A cysteine in a loop marked the binding site on the polar-differentiation response regulator DivK from Herbaspirillum, lying beside helices that carry both acidic and aliphatic side chains. A series of nanobody designs was ranked against this surface. All structures were modelled, so every effect on binding should be read as a prediction and not a measurement.

Target sequence: MDSLPARSGGAGKEDENVASKGKDKTVLVVEDHEDSRELLCEILEHSGLSVIAAANGIEAIERMQSQVPSVVLTDMSMPRMDGIELARYIKSHDRYGHIPVALISANLPAASAHFPEISAFLLKPCSVDHLLSTVAQLLR

Starting nanobody sequence: QLQLVESGGGLVQAGGSMRLSCAASGTINRAKVGWHRQAPGKQRELVAKIIIEKTKYDDSVKGRFTISRDNTKNTVYLQMNSLKVEDTAVYYCAALPWLDPERIYWGQGTQVTVSS

A model of the two together, with the target as the first chain:
Amino acid sequence: MDSLPARSGGAGKEDENVASKGKDKTVLVVEDHEDSRELLCEILEHSGLSVIAAANGIEAIERMQSQVPSVVLTDMSMPRMDGIELARYIKSHDRYGHIPVALISANLPAASAHFPEISAFLLKPCSVDHLLSTVAQLLR
Amino acid sequence: QLQLVESGGGLVQAGGSMRLSCAASGTINRAKVGWHRQAPGKQRELVAKIIIEKTKYDDSVKGRFTISRDNTKNTVYLQMNSLKVEDTAVYYCAALPWLDPERIYWGQGTQVTVSS
Repeated sequence: MDSLPARSGGAGKEDENVASKGKDKTVLVVEDHEDSRELLCEILEHSGLSVIAAANGIEAIERMQSQVPSVVLTDMSMPRMDGIELARYIKSHDRYGHIPVALISANLPAASAHFPEISAFLLKPCSVDHLLSTVAQLLR
Repeated sequence: QLQLVESGGGLVQAGGSMRLSCAASGTINRAKVGWHRQAPGKQRELVAKIIIEKTKYDDSVKGRFTISRDNTKNTVYLQMNSLKVEDTAVYYCAALPWLDPERIYWGQGTQVTVSS
């Protein structure tokens, strides 16, 4: 009698929101501060999400060319290409225009400001639960 | 304002063991926490870090040092085994709280001296 090894099909197995689990869902984290980038990535990965990272908007665009994310989390203040500029690039792009972009910032934009390119705002400091619930909502 | 206080340093013979503690004045369960060291005449260098449950070590200490965290005590530990004279340094605890990425908090350091 052959004993079959445990099947591991290479896909993660998580119960909640199976259709939207990390197999088809990748979060792109865009954050120029290395320590903050590492922390964000580890929080998201620990929750079971697939994560790719970039240190700035230019690198973010390069990452997207290799692997199209389901959601982009970007810091607002970054050199060369800030988070608003990155969101505008994504929303204007034929291939990426559907991807929700969440903006992480120390300050909320003024009530009169309008950023249709931004699907969600996350105010620093924010709780891990709020971060994760926002990402889950954007991933649907 | 997070405060970090290291303890546990001292004199130890080569081949010996020592455990450092870093007590935090607030929660560090979601913080990036690390141990750094500075030997005389050298730059401060990362020794080990822990983010949530993920650990990383400098190559010079892999297999000999273990970083761990007790979130109920807001304390991070560095277990140092098979100590070498080259491990002699002032050891510093550092933390980056998840919610304040522009501020790294440092302890004042604890001396570790490894004698041959």

Residues were numbered sequentially along each chain, without an antibody scheme. Initially, the nanobody's CDR1 reached target Asp35, Glu38 and Val128, CDR2 lay along the target helix from Glu38 to His46, and CDR3 extended to the loop around target Cys126. Each design was built from and compared with the reference, meaning the best design so far, beginning with the starting nanobody.

## Design 1

The CDR2 substitution p.Ile51Gly was predicted to stabilize the complex. Isoleucine had rested against target Glu38, Leu39 and Glu42, whereas glycine only grazed Glu42. The pose shifted: binder Lys49 gained a salt bridge to target Asp35, and binder Ile52 gained contact with target Leu39 and a backbone hydrogen bond to Glu42. Removing the side chain probably let the loop settle more favorably, outweighing the lost pairings of binder Lys54 with target Glu42 (a salt bridge) and binder Pro101 with target Lys124. This design became the reference.

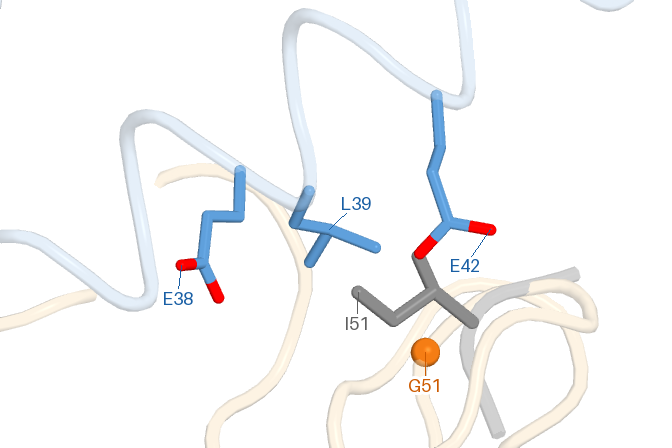
Substitution p.Ile51Gly, with the old side chain in gray, the new residue in orange and target Glu38, Leu39 and Glu42 in blue. The close-ups each come from a single predicted structure, whose polar contacts are dashed; the description keeps to bonds found in a majority of the models.

## Design 2

At the next position, p.Ile52Asp was predicted to destabilize the complex severely. Isoleucine had nestled among target Leu39, Glu42, Ile43 and His46, and no reliable pose emerged with aspartate. A carboxylate presumably suited neither the aliphatic surface nor the nearby glutamate.

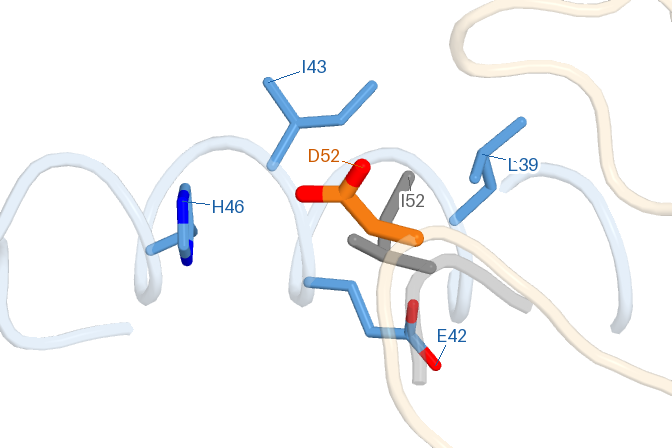
Substitution p.Ile52Asp beside target Leu39, Glu42, Ile43 and His46.

## Design 3

Together, p.Gly51Phe, p.Leu96Gly and p.Leu99Phe were predicted to destabilize the complex greatly. In CDR3, Leu96 had contacted target Asp35, and Leu99 had skimmed target Ile104 and the Lys124 to Cys126 loop. The variant could not be placed with confidence, and no single substitution could be blamed.

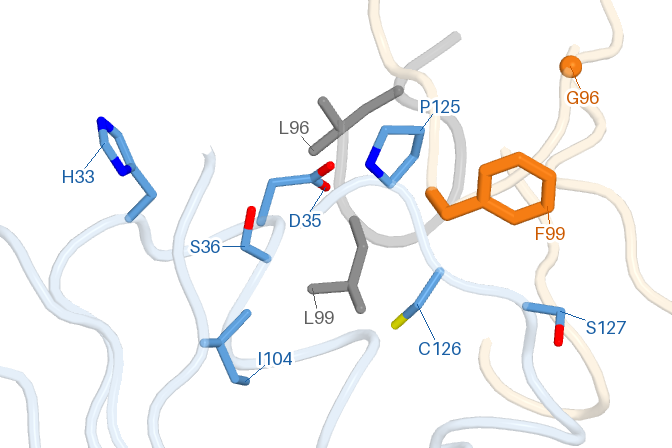
Substitutions p.Leu99Phe and p.Leu96Gly near target His33, Asp35, Ser36, Ile104 and Cys126.

## Design 4

Destabilization was predicted for p.Ala31Leu in CDR1. Both side chains made only glancing contact with target Leu39. Binder Arg30 gained a salt bridge to target Asp129, and binder Lys32 added contacts with target Asp35 and Leu39, so the contacts did not explain the decline.

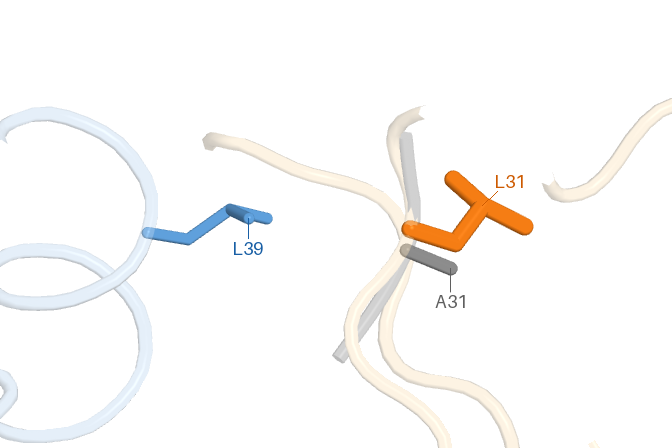
Substitution p.Ala31Leu next to target Leu39.

## Design 5

In CDR2, p.Lys54Tyr was predicted to destabilize the complex strongly. Tyrosine kept the packing and backbone hydrogen bond with target Glu42 and reached target Leu4, but gave up the salt bridge to Glu45. Binder Lys56 also lost its salt bridge to target Glu38, while binder Ile52 and Trp98 lost contact with target Leu39 and Leu40, respectively. Poorer charge pairing along the acidic helix probably contributed.

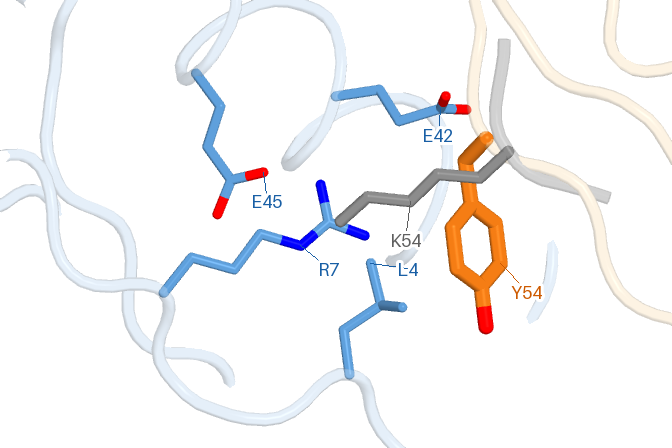
Substitution p.Lys54Tyr with target Leu4, Arg7, Glu42 and Glu45.

## Design 6

A large destabilization was predicted for p.Lys32Tyr in CDR1. Lysine had formed salt bridges with target Asp35 and Glu38; tyrosine lay against Asp35 and Leu39 and hydrogen-bonded to Glu38. Binder Ile52 lost its contact with target Leu39, suggesting that the rigid ring disturbed neighboring packing without repaying the lost charge pairs.

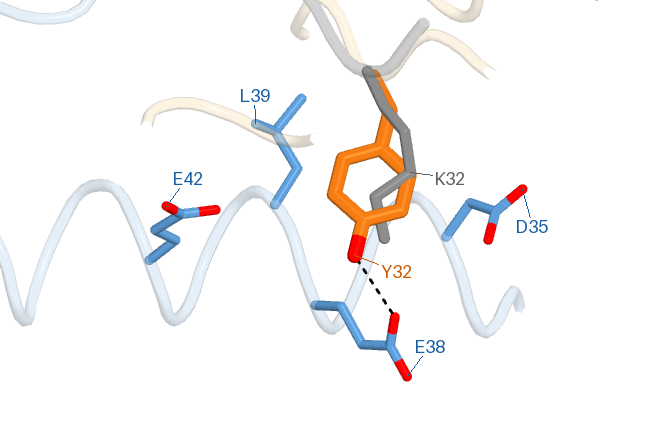
Substitution p.Lys32Tyr facing target Asp35, Glu38, Leu39 and Glu42.

## Design 7

The CDR2 substitution p.Glu53Gly was predicted to leave stability essentially unchanged. Either residue hydrogen-bonded to target Glu42 through its backbone, which likely made the side chain dispensable. The reference kept its glutamate.

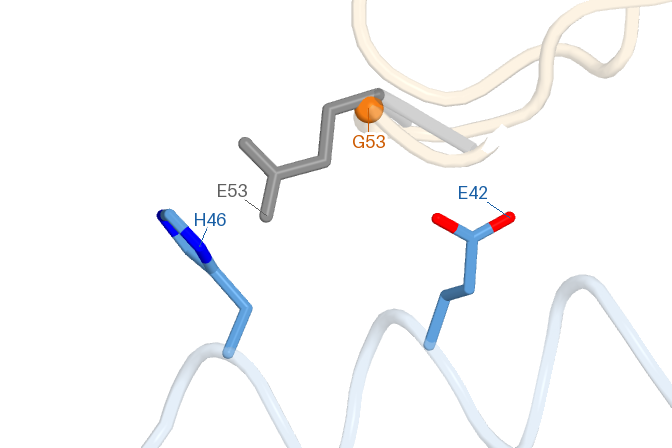
Substitution p.Glu53Gly near target Glu42 and His46.

## Design 8

Introducing p.Gly51Val was predicted to destabilize the complex. Valine packed against target Glu38, Leu39 and Glu42, as the original isoleucine had, and binder Lys54 regained its salt bridge to Glu42. However, binder Lys49 lost its salt bridge to target Asp35, binder Ile52 and Glu53 lost their backbone hydrogen bonds to target Glu42, and binder Glu102 approached the like charges of target Glu31 and Asp75. A side chain here seemed to hold the CDR2 backbone off the helix.

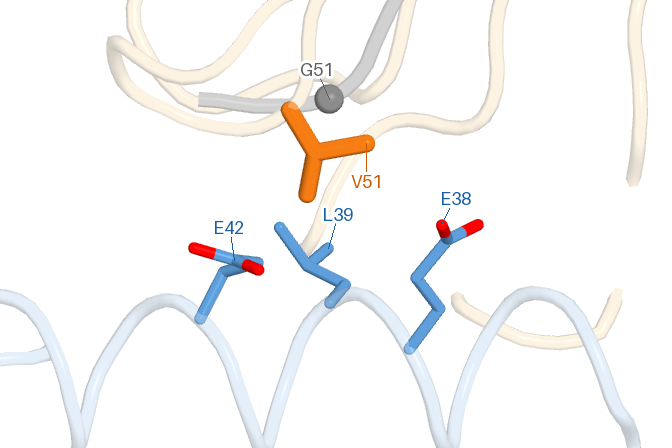
Substitution p.Gly51Val opposite target Glu38, Leu39 and Glu42.

## Design 9

The combination of p.Lys32Thr, p.Gly51Glu and p.Leu99Phe was predicted to destabilize the complex severely, and it yielded no dependable pose. It removed the lysine paired with target Asp35 and Glu38 and added an acid near target Glu42. Repulsion was a plausible cause, although the three effects could not be separated.

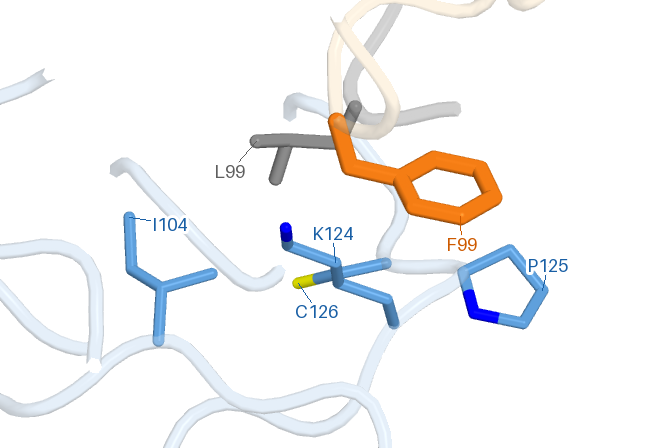
Substitution p.Leu99Phe with target Ile104, Lys124, Pro125 and Cys126.

## Design 10

On its own, p.Gly51Leu was predicted to destabilize the complex greatly. Glycine had just brushed target Glu42, and with leucine the binding mode became uncertain. As with valine and isoleucine, there was apparently too little room for a side chain when CDR2 sat close to the helix.

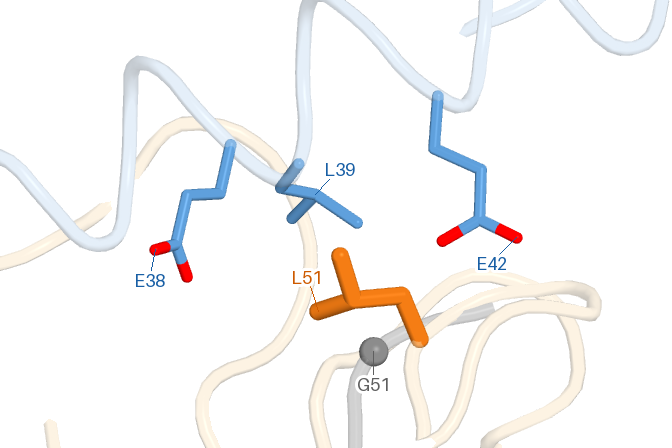
Substitution p.Gly51Leu alongside target Glu38, Leu39 and Glu42.

## Design 11

Strong destabilization was predicted for p.Lys49Tyr in CDR2. Lysine had formed a salt bridge with target Asp35, which a neutral ring cannot reproduce. No convincing pose was obtained, so either the lost charge or the added bulk may have been responsible.

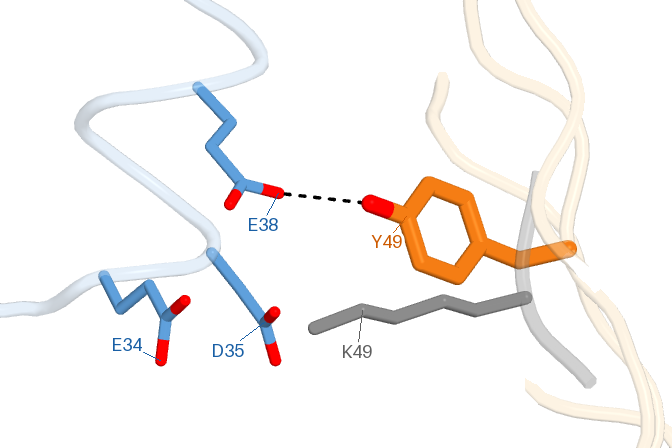
Substitution p.Lys49Tyr near target Glu34, Asp35 and Glu38.

## Design 12

With p.Ile52Leu, predicted stability stayed about the same. Leucine preserved the packing against target Leu39, Glu42, Ile43 and His46, as well as the backbone hydrogen bond to Glu42. Set beside the aspartate result, this suggested that hydrophobic character mattered more than branching. Isoleucine remained in the reference.

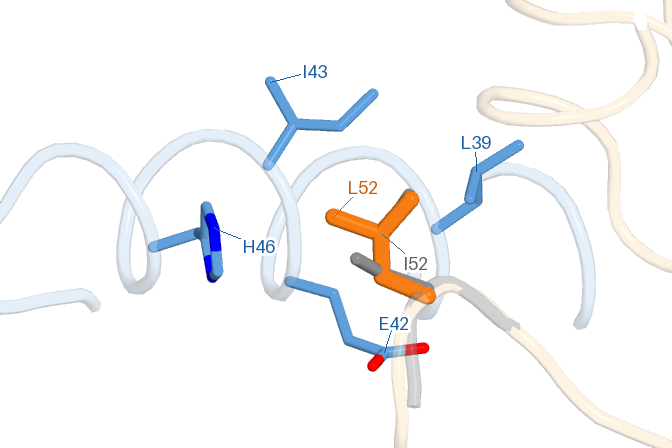
Substitution p.Ile52Leu among target Leu39, Glu42, Ile43 and His46.

## Design 13

In CDR3, p.Trp98Lys was predicted to destabilize the complex severely. Tryptophan had lain against target Leu40, Ile43, Val128 and Leu131 and hydrogen-bonded to the backbone of Cys126. The lysine variant had no reliable pose, probably because burying a charge in this hydrophobic patch was costly.

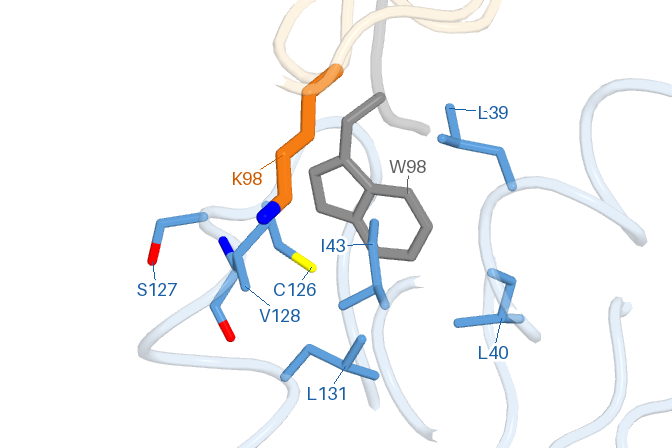
Substitution p.Trp98Lys laid onto the reference pose, with target residues including Leu40, Ile43, Cys126, Val128 and Leu131.

## Design 14

Combining p.Ala31Arg, p.Leu96Val and p.Leu99Tyr was predicted to destabilize the complex greatly. The replaced residues had sat near target Leu39, Asp35 and the Cys126 loop, respectively. Without a trustworthy pose, the cause remained unresolved.

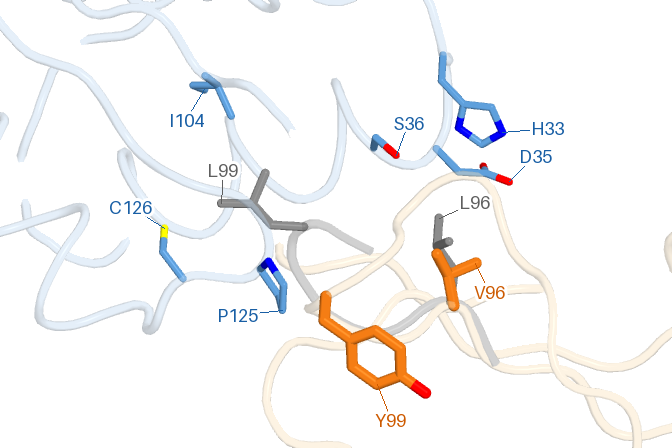
Substitutions p.Leu99Tyr and p.Leu96Val laid onto the reference pose, near target His33, Asp35, Ser36, Ile104 and Cys126.

## Design 15

The substitution p.Trp98Ala was predicted to stabilize the complex. Alanine gave up the tryptophan's packing and hydrogen bond, making only light contact with target Leu39, Ile43, Cys126 and Val128. However, binder Leu99 now packed against target Leu40 and Leu131, and binder Arg30 formed a salt bridge with target Asp129. Removing the indole apparently let the adjacent leucine take over part of the hydrophobic patch, without introducing a charge as lysine had. This design, carrying Gly51 and Ala98, became the reference.

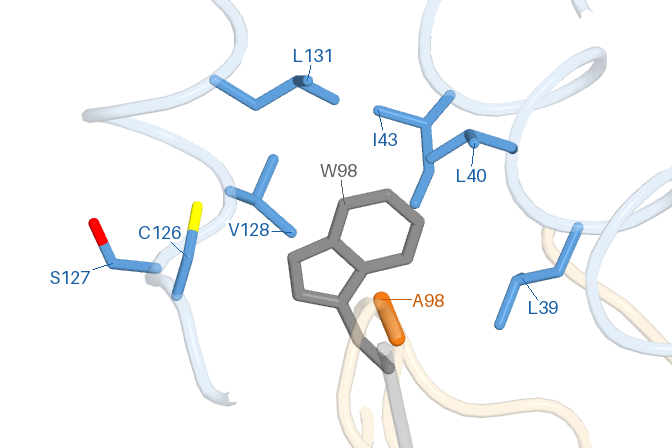
Substitution p.Trp98Ala with target Leu39, Leu40, Ile43, Cys126, Val128 and Leu131.

## Design 16

For p.Arg30Gly, p.Gly51Leu and p.Lys54Pro together, the prediction was a large destabilization, with no well-defined pose. Arginine had engaged target Val128 and Asp129, and lysine had engaged target Glu42 and Glu45. Neither replacement could form a salt bridge, and proline also lacks a backbone hydrogen-bond donor. Because p.Gly51Leu alone had been very damaging in the previous reference, the cost of the other two was unclear.

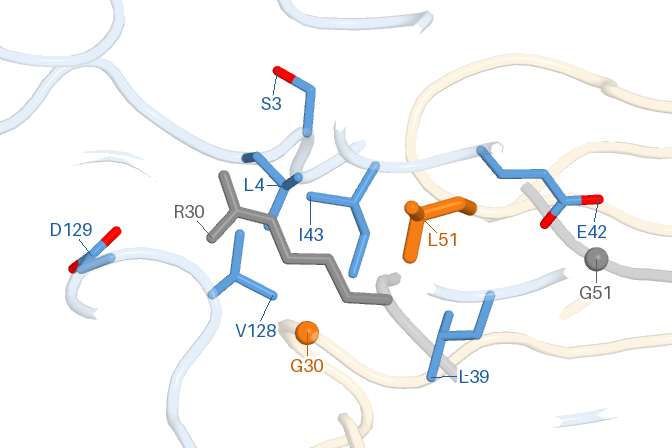
Substitutions p.Arg30Gly and p.Gly51Leu near target Leu39, Glu42, Ile43, Val128 and Asp129.

## Design 17

Jointly, p.Ala31Tyr, p.Lys32Leu and p.Leu96Met were predicted to stabilize the complex. Tyrosine, like alanine, scarcely reached target Leu39. Leucine at position 32 still rested on target Asp35 but lost the lysine's other contacts, including its salt bridges, while methionine extended the packing of position 96 from target Asp35 to Ser36. Binder Ala98 gained a backbone hydrogen bond to target Ser36, and binder Pro101 settled against target His33 and Ser36, although binder Lys54 lost its salt bridge to target Glu45. A closer fit of CDR3 may have outweighed the lost charge pairs. No substitution could be credited alone, and all three entered the reference.

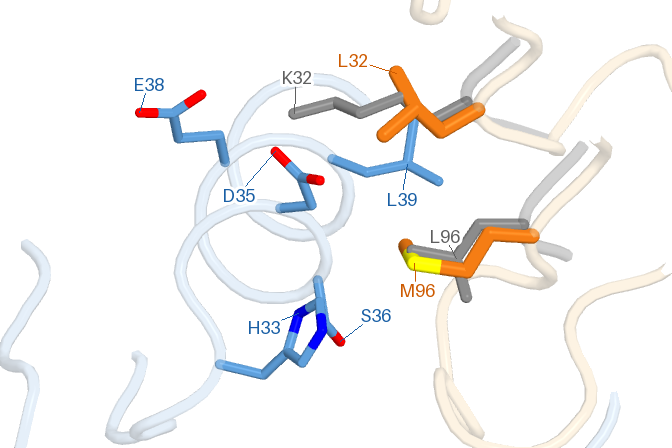
Substitutions p.Leu96Met and p.Lys32Leu beside target His33, Asp35, Ser36, Glu38 and Leu39.

## Design 18

The set of p.Gly51Arg, p.Glu53Arg and p.Pro101Met was predicted to destabilize the complex strongly. Binder Arg51 packed along the helix and formed a salt bridge with target Glu42, but binder positions 53 and 54 lost their backbone hydrogen bonds to that residue. Target His46 lost its hydrogen bond to position 53 and its packing with positions 52 and 53. Methionine lay against target Asp35, Ser36 and Leu39, where proline had met His33 and Ser36, and binder Met96 lost contact with Asp35. Crowding at position 51 was again plausible, though not isolated.

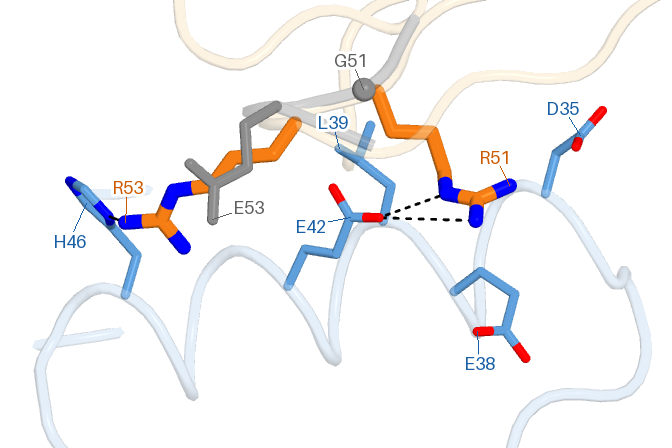
Substitutions p.Gly51Arg and p.Glu53Arg with target Asp35, Glu38, Leu39, Glu42 and His46.

## Preferences of the site

Design 17 was the best overall and was predicted to form a far more stable complex than the starting nanobody, with a confidently modelled interface. It carried p.Ala31Tyr, p.Lys32Leu, p.Ile51Gly, p.Leu96Met and p.Trp98Ala.

Final nanobody sequence: QLQLVESGGGLVQAGGSMRLSCAASGTINRYLVGWHRQAPGKQRELVAKIGIEKTKYDDSVKGRFTISRDNTKNTVYLQMNSLKVEDTAVYYCAAMPALDPERIYWGQGTQVTVSS

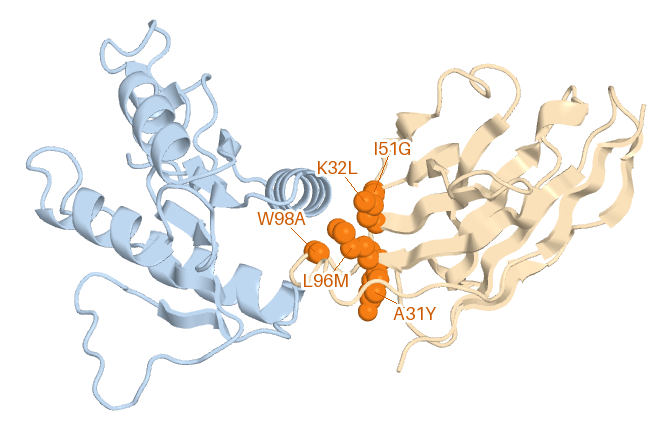
The whole final complex, with the target in pale blue, the nanobody in pale orange and side chains differing from the start as orange spheres.

The predictions favored a CDR2 lying close against the target helix, with glycine at binder position 51, isoleucine or leucine at 52, and the backbone of residues 52 to 54 hydrogen-bonded to target Glu42. Lysine was preferred to tyrosine at binder positions 49 and 54, both facing acidic residues, and binder Arg30 paired with target Asp129 in the best design. In CDR3, they favored a small residue at 98, with Leu99 covering target Leu40, Cys126 and Leu131 and binder Pro101 against target His33 and Ser36. Binder Tyr31, Leu32 and Met96 were supported only as a group.

The predictions disfavored every side chain tried at binder position 51, aspartate at 52, lysine at 98, tyrosine at 32 and leucine at 31. At positions 51 and 98, they favored a small residue that let its neighbors engage the target over a large one that made more contacts itself.